# Editing a nanobody against UPF0237 protein DRQ18_00665

The surface this nanobody covers combines one face of a helix, a neighbouring loop and a stretch of β-strand on the bacterial UPF0237 protein DRQ18_00665. All structures and outcomes here are computed, and none has been checked by experiment.

Target: MGLEPTKGKKVIVTVVGKDRPGIVAAMSGKIASFNVNILEISQTILSGYFTMTMVCDLSTGNTDFSTFKQELEREGERIGVRVYVQDEEIFRYTQRI

Starting nanobody: QVQLQESGGGLVQAGGSLTLSCAVSGLTDRIILVGWFRQAPGKEREFVAAILWYGGGTYYTDSVKGRFTISRDNAKNTVFLQMNSLKPEDTAVYYCAASLTFNSDMGRFLSTVDYWGQGTQVTVSS

Structure prediction before any mutation:
Amino acid sequence: MGLEPTKGKKVIVTVVGKDRPGIVAAMSGKIASFNVNILEISQTILSGYFTMTMVCDLSTGNTDFSTFKQELEREGERIGVRVYVQDEEIFRYTQRI
Amino acid sequence: QVQLQESGGGLVQAGGSLTLSCAVSGLTDRIILVGWFRQAPGKEREFVAAILWYGGGTYYTDSVKGRFTISRDNAKNTVFLQMNSLKPEDTAVYYCAASLTFNSDMGRFLSTVDYWGQGTQVTVSS
Repeated sequence: MGLEPTKGKKVIVTVVGKDRPGIVAAMSGKIASFNVNILEISQTILSGYFTMTMVCDLSTGNTDFSTFKQELEREGERIGVRVYVQDEEIFRYTQRI
Repeated sequence: QVQLQESGGGLVQAGGSLTLSCAVSGLTDRIILVGWFRQAPGKEREFVAAILWYGGGTYYTDSVKGRFTISRDNAKNTVFLQMNSLKPEDTAVYYCAASLTFNSDMGRFLSTVDYWGQGTQVTVSS
């Protein structure tokens, strides 16, 4: 039995909405305002719907998960897209084979 | 629908400096990462430096850290590579690259490049 501390806390930010200019800039800017590092970004436009997934390292930031989630969701409402923020840890466990 | 145009290459003596420019045009609002690769004759294209288009990070290969600086002019959609203390081993064709994705592990950047420039030659004489 190995008891090792969990390192880093990753969160997944998902953005979905009608494609329009400025979505990436607004979301990236809001995340940067918390000093949160972005580790990965993927985006897709399918039939005019924009989707973007960002993996962020909350351990580098000056905010907690609850505040980060609330403020990003609010930014999404302000710019007319839906934003979901979730803890990545569950996905890491389910990806084990 | 993104175009990348490099400029600023040339011949310089060892210890000298050059500034490369990459003008980015077209549908730029989805660009995430812009950077530079280089390729010497007979070698594979290798990562040099990258910058997150909307801010939040710069990345360098170990052999250029402290000598090269990547930056962006927000008003002109132009990315710069300031190359100082140049060495003969920096001789290569330098390519501007852009990606619509990002991973902080720069080993993955080459495989995710969506747009390439045509390249600019940098020659460093001893």

Residues are numbered sequentially along each chain, with no antibody scheme. Each round edits the working design, meaning the best nanobody so far.

## Round 1: D29G/T101V

Is D29G/T101V predicted to help binding, hurt it or be neutral? Neutral, so the working design stays. In CDR1, D29 rests against the target's P21, whereas glycine only grazes target V24. CDR3 position 101 brushes target I41 and S42 as either threonine or valine. Neither original side chain seems essential.

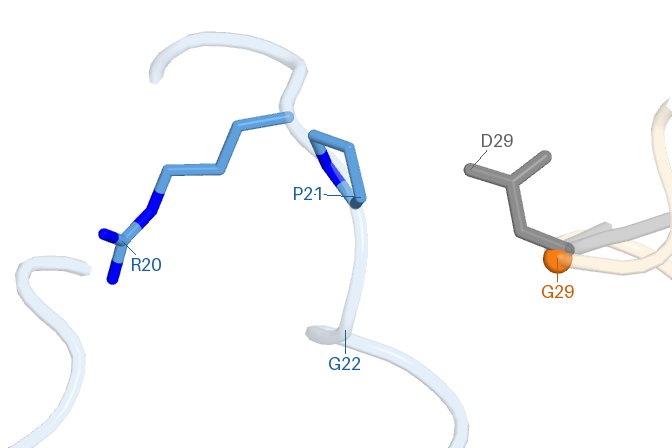
D29G beside target R20, P21 and G22, with the old side chain gray, the new one orange and target residues blue. Each close-up shows one of several predicted models, with close polar atoms joined by dashes; some don't hold up in repeat predictions, and the text doesn't count them.

## Round 2: R30W/I32Y

Should R30W/I32Y keep, gain or lose binding? It is expected to lose a great deal. In CDR1, R30 forms a salt bridge with target D19, hydrogen-bonds through its backbone to Q43 and lies against Q43 and F50. I32 meets the target's hydrophobic V24 and I41. The variant cannot be placed reliably, perhaps because of lost charge or added bulk.

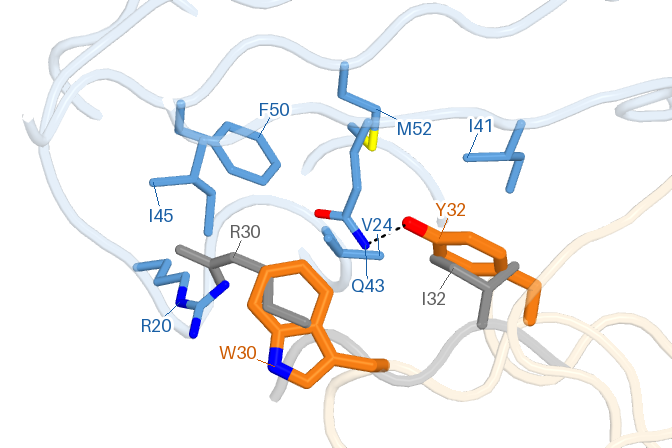
R30W/I32Y with target residues including V24, I41, Q43 and F50.

## Round 3: D29I/N103S

In what direction, if any, would D29I/N103S move predicted binding? It stays about level, and neither edit is kept. Isoleucine leans on target P21 as aspartate did. In CDR3, N103 lies against target E40, while the shorter serine only skims L39 and E40. The nanobody's I32 also gains contact with target Q43.

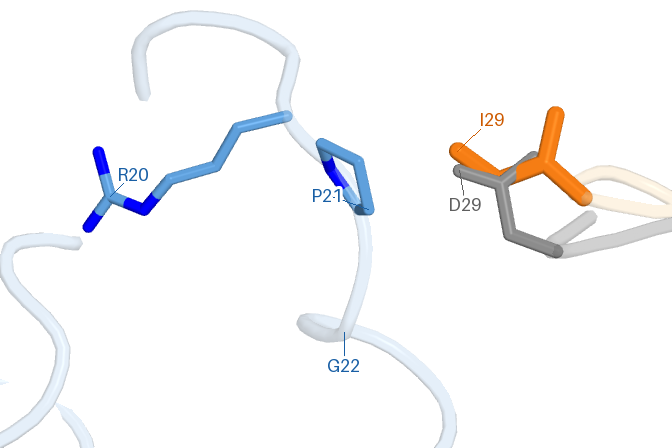
D29I beside target R20, P21 and G22.

## Round 4: L100T/F102P

Would L100T/F102P bind better or worse than the working design? Far worse, by prediction. In CDR3, L100's backbone hydrogen-bonds to target Q43. F102 lies along target I38, L39, E40 and I41, pairing backbone to backbone with I41. No trustworthy complex emerges. Proline lacks both the aromatic ring and a backbone NH, so it may disrupt this pairing.

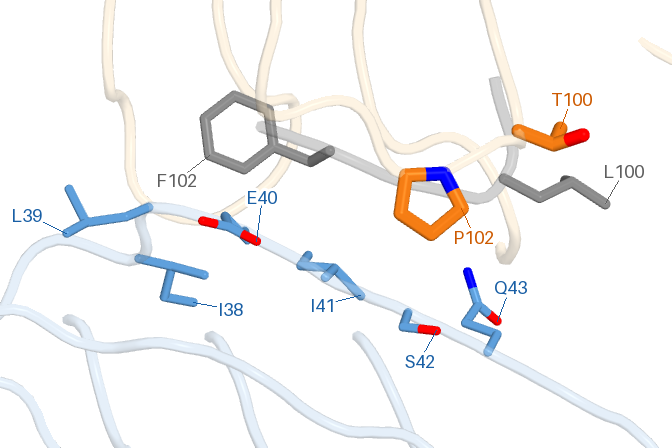
L100T/F102P along the target strand from I38 to Q43.

## Round 5: I32Y/F102L

Does I32Y/F102L help, hurt or leave binding alone? It hurts badly in the prediction. Both original residues touch target I41, and the variant's placement is uncertain. Leucine stays hydrophobic but lacks a flat ring. Since I32Y also appeared in round 2, it could account for the loss by itself.

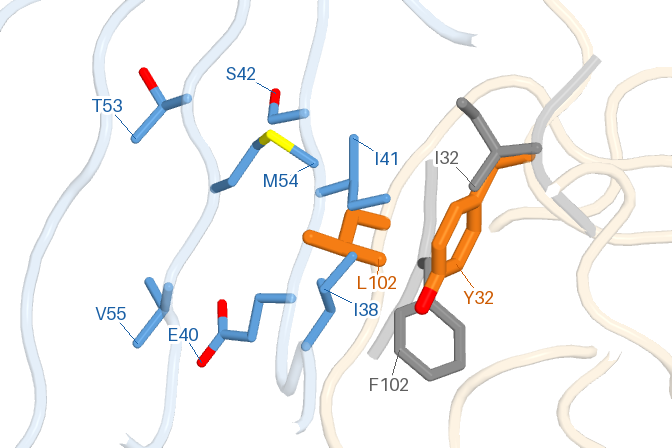
I32Y/F102L laid onto the earlier design's pose, near target I38, E40, I41 and S42.

## Round 6: F102I/S104A

Is F102I/S104A expected to keep, gain or lose binding? To lose it, by a wide margin. S104 in CDR3 touches target L39 and pairs with its backbone, extending F102's hold on the strand. The variant has no dependable pose. Both new residues can still make backbone hydrogen bonds, which suggests that side-chain fit matters too.

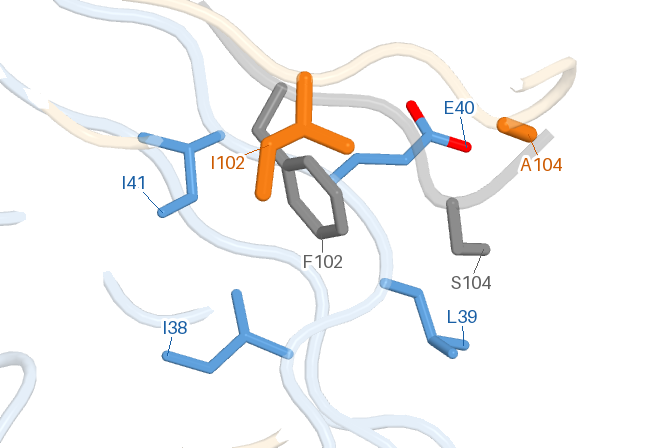
F102I/S104A beside target I38, L39, E40 and I41.

## Round 7: R30N/F102S

Which way would R30N/F102S move predicted binding? Steeply downward. Asparagine cannot replace R30's salt bridge to target D19, and serine offers little to cover target I38 and I41. With no reliable complex, the separate costs are unknown.

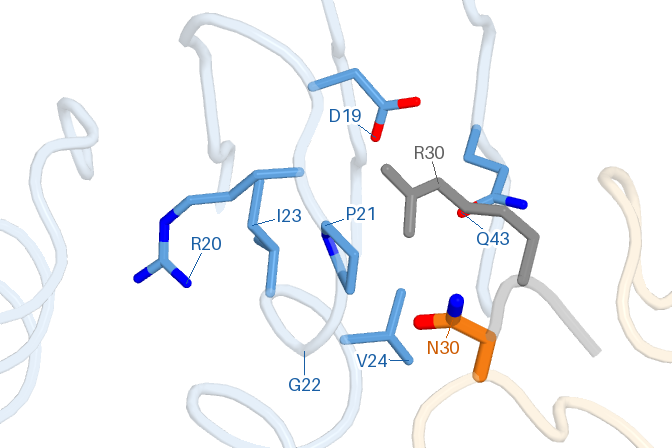
R30N near target D19, P21, V24 and Q43.

## Round 8: I32L/Y54D

Would I32L/Y54D bind better or worse than the working design? Much worse, as modelled. Y54 in CDR2 covers V24, A25 and S28 on the target helix, and I32 also touches V24. The variant finds no convincing position. Aspartate probably suits this largely nonpolar patch poorly, though leucine's different branching may contribute.

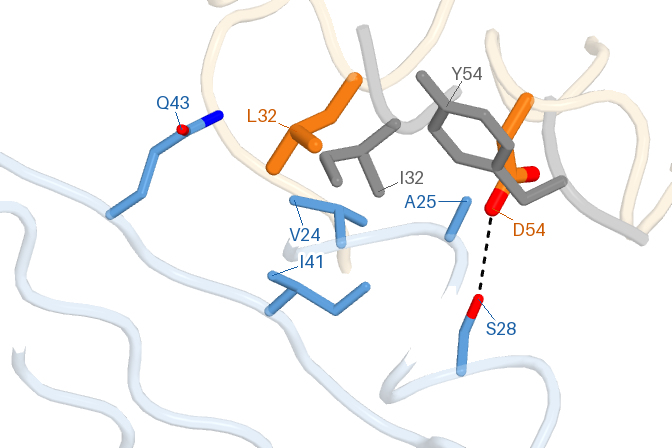
I32L/Y54D near target V24, A25, S28 and I41.

## Round 9: F102M/S104K

Is F102M/S104K helpful, harmful or neutral? It is predicted to be very harmful. A flexible chain replaces the ring along target I38 to I41, and a long, charged one replaces the serine against L39. Either might unsettle the strand pairing, but the modelled complex is too uncertain to tell.

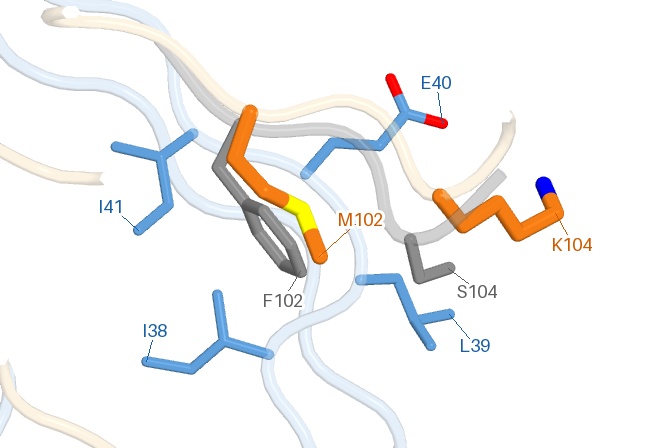
F102M/S104K beside target I38, L39, E40 and I41.

## Round 10: W53Y/N103S

Should W53Y/N103S keep, gain or lose binding? It is expected to gain, and both edits enter the working design. CDR2 position 53 makes no consistent target contact before or after. S103 again trades asparagine's contact with target E40 for a light touch on L39 and E40. These contacts do not explain the gain, and N103S brought none when paired with D29I.

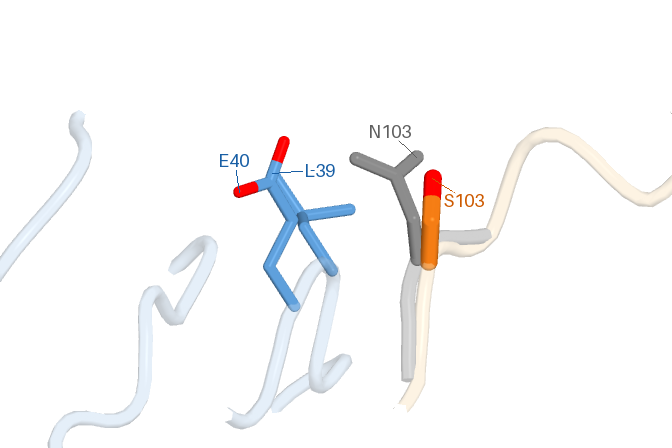
N103S beside target L39 and E40.

## Round 11: Y54D/L100D

In what direction would Y54D/L100D shift predicted binding? Sharply downward. In the working design, Y54 covers target V24 and A25, and L100's backbone bonds to Q43. The variant cannot be docked with confidence. Placing charges at either site may carry a cost for shedding water that nothing repays.

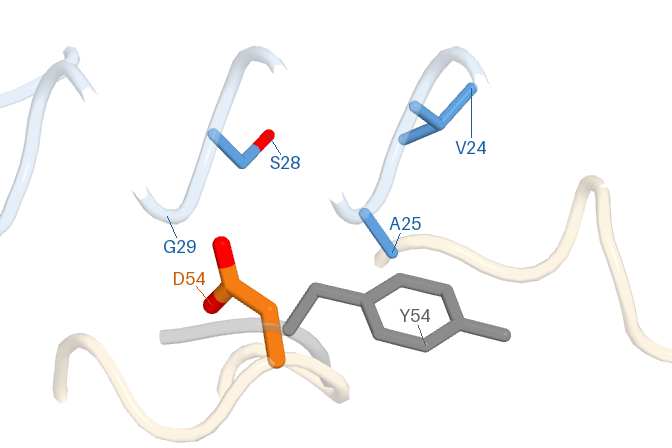
Y54D near target V24, A25, S28 and G29.

## Round 12: T28I/G55A

Would T28I/G55A bind better or worse than the working design? Better, by prediction, and both edits are carried forward. CDR1 position 28 has no lasting target contact either way. In CDR2, G55 only brushes target S28, A32 and I38, whereas alanine settles against S28. Its methyl group may fill a small gap, although T28I could contribute indirectly.

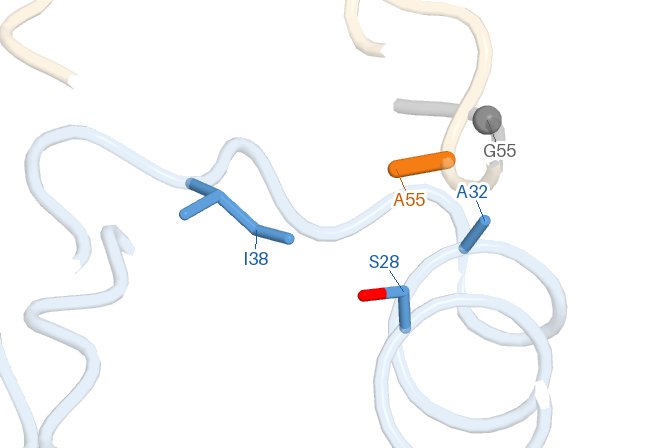
G55A near target S28, A32 and I38.

## Round 13: Y59V/L100F

Does Y59V/L100F help, hurt or make no difference? It hurts predicted binding greatly. In CDR2, valine loses Y59's faint contact with target I38. F100 keeps the backbone bond to target Q43 and adds side-chain packing there. Such modest contact changes leave the large drop unexplained.

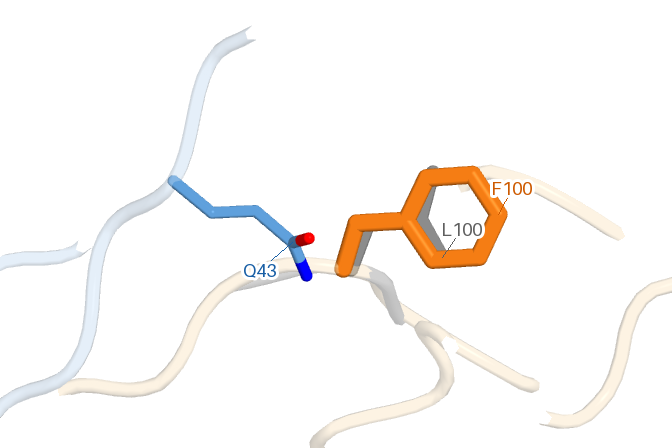
L100F beside target Q43.

## Round 14: I31L/Y54K

Is I31L/Y54K likely to keep, gain or lose binding? A heavy loss is predicted. In CDR1, leucine gives up I31's slight touch on target V24. K54 still meets target A25 but no longer covers V24. The nanobody's D29 gains a hydrogen bond to the backbone of target G22, which apparently cannot offset uncovering that hydrophobic valine.

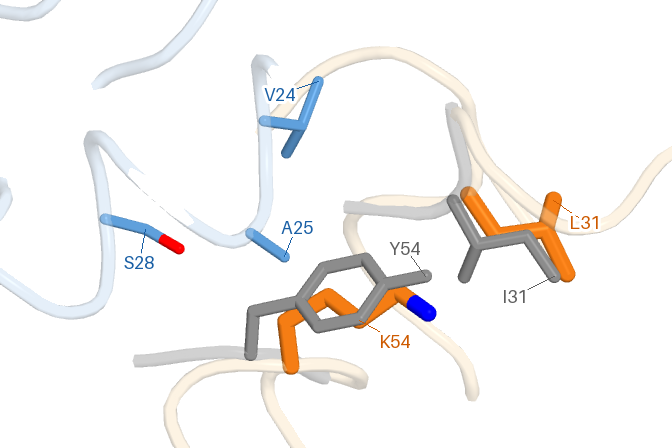
I31L/Y54K near target V24, A25 and S28.

## Round 15: Y54K/Y59R

Which way would Y54K/Y59R move computed binding? Far downward. Positive charges replace the tyrosines at target V24 and A25 and near I38, and no credible pose results. Charge of either sign seems a poor substitute for Y54's ring, though each test includes a second edit.

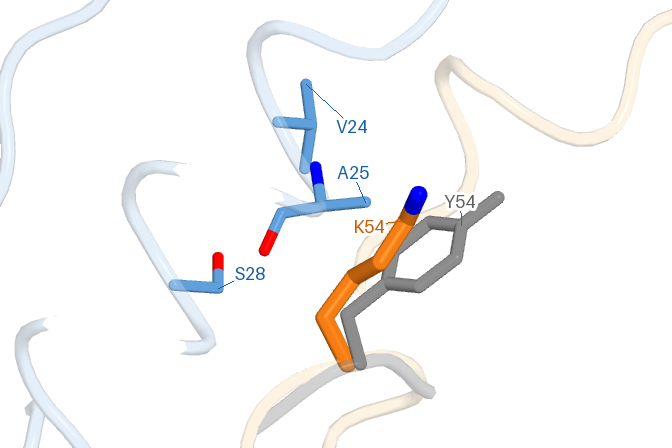
Y54K laid onto the earlier design's pose, near target V24, A25 and S28.

## Round 16: A55P/F102W

Would A55P/F102W bind better or worse than the working design? Far worse, as predicted. Proline loses A55's contact with target S28. W102 keeps the backbone bond to target I41 and touches I38 and L39, but stops packing against E40 and I41. The nanobody's I32 loses its packing with target V24, and S104 with L39, while T101 gains contact with target S42. The larger ring or the rigid proline may shift the fit.

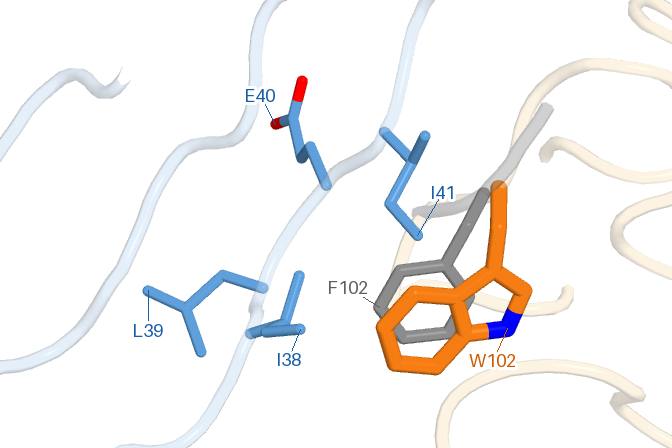
F102W beside target I38, L39, E40 and I41.

## Round 17: L52R/Y59H

Is L52R/Y59H predicted to help, hurt or be neutral? It hurts severely. In CDR2, L52 grazes target I38 and I41, and Y59 grazes I38. The variant has no reliable placement. Even lightly touching positions may tolerate charged or more polar side chains poorly beside these isoleucines.

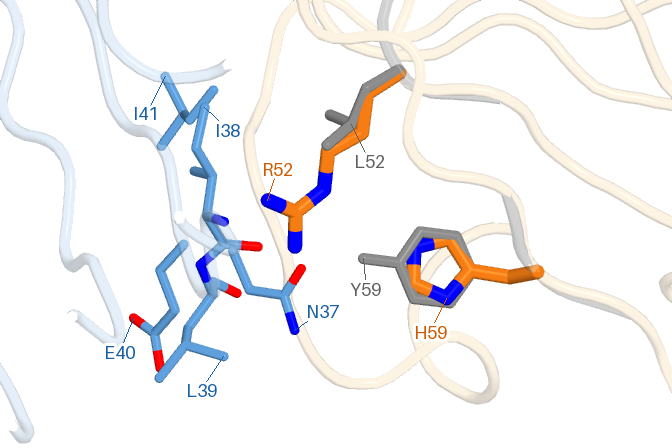
L52R/Y59H laid onto the earlier design's pose, near target N37 to I41.

## What this target wants from a binder

The best design comes from round 12 and carries T28I, W53Y, G55A and N103S. It is predicted to bind far better than the starting nanobody, with a confidently modelled interface.

Final nanobody: QVQLQESGGGLVQAGGSLTLSCAVSGLIDRIILVGWFRQAPGKEREFVAAILYYAGGTYYTDSVKGRFTISRDNAKNTVFLQMNSLKPEDTAVYYCAASLTFSSDMGRFLSTVDYWGQGTQVTVSS

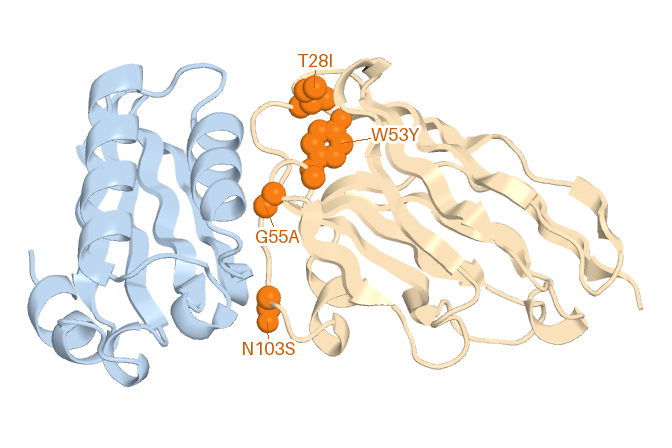
The final complex, with the target pale blue, the nanobody pale orange and side chains that differ from the start as orange spheres.

Because every edit came in a pair, preferences at single positions are inferences. Along the target strand, the predictions favor a CDR3 that bonds through its backbone: L100 to target Q43, F102 to I41 and S104 to L39. Phenylalanine appears to fit best at 102, since every variant replacing it fares far worse. A small serine suits 104, where it also hydrogen-bonds to the backbone of target L39.

On the helix, the predictions favor nonpolar coverage: I32 between target V24 and I41, the Y54 ring over V24 and A25, and a small alanine at 55 against S28. The long, polar R30 is also worth keeping. In the final model it hydrogen-bonds to target Q43 and lies against Q43 and I45, without the initial salt bridge. Positions 29, 101 and 103 look more tolerant.

The predictions discourage charge at nanobody positions 52 and 54, proline at 55 or 102, and replacing I32, Y59 or L100, even when the substitute adds a contact.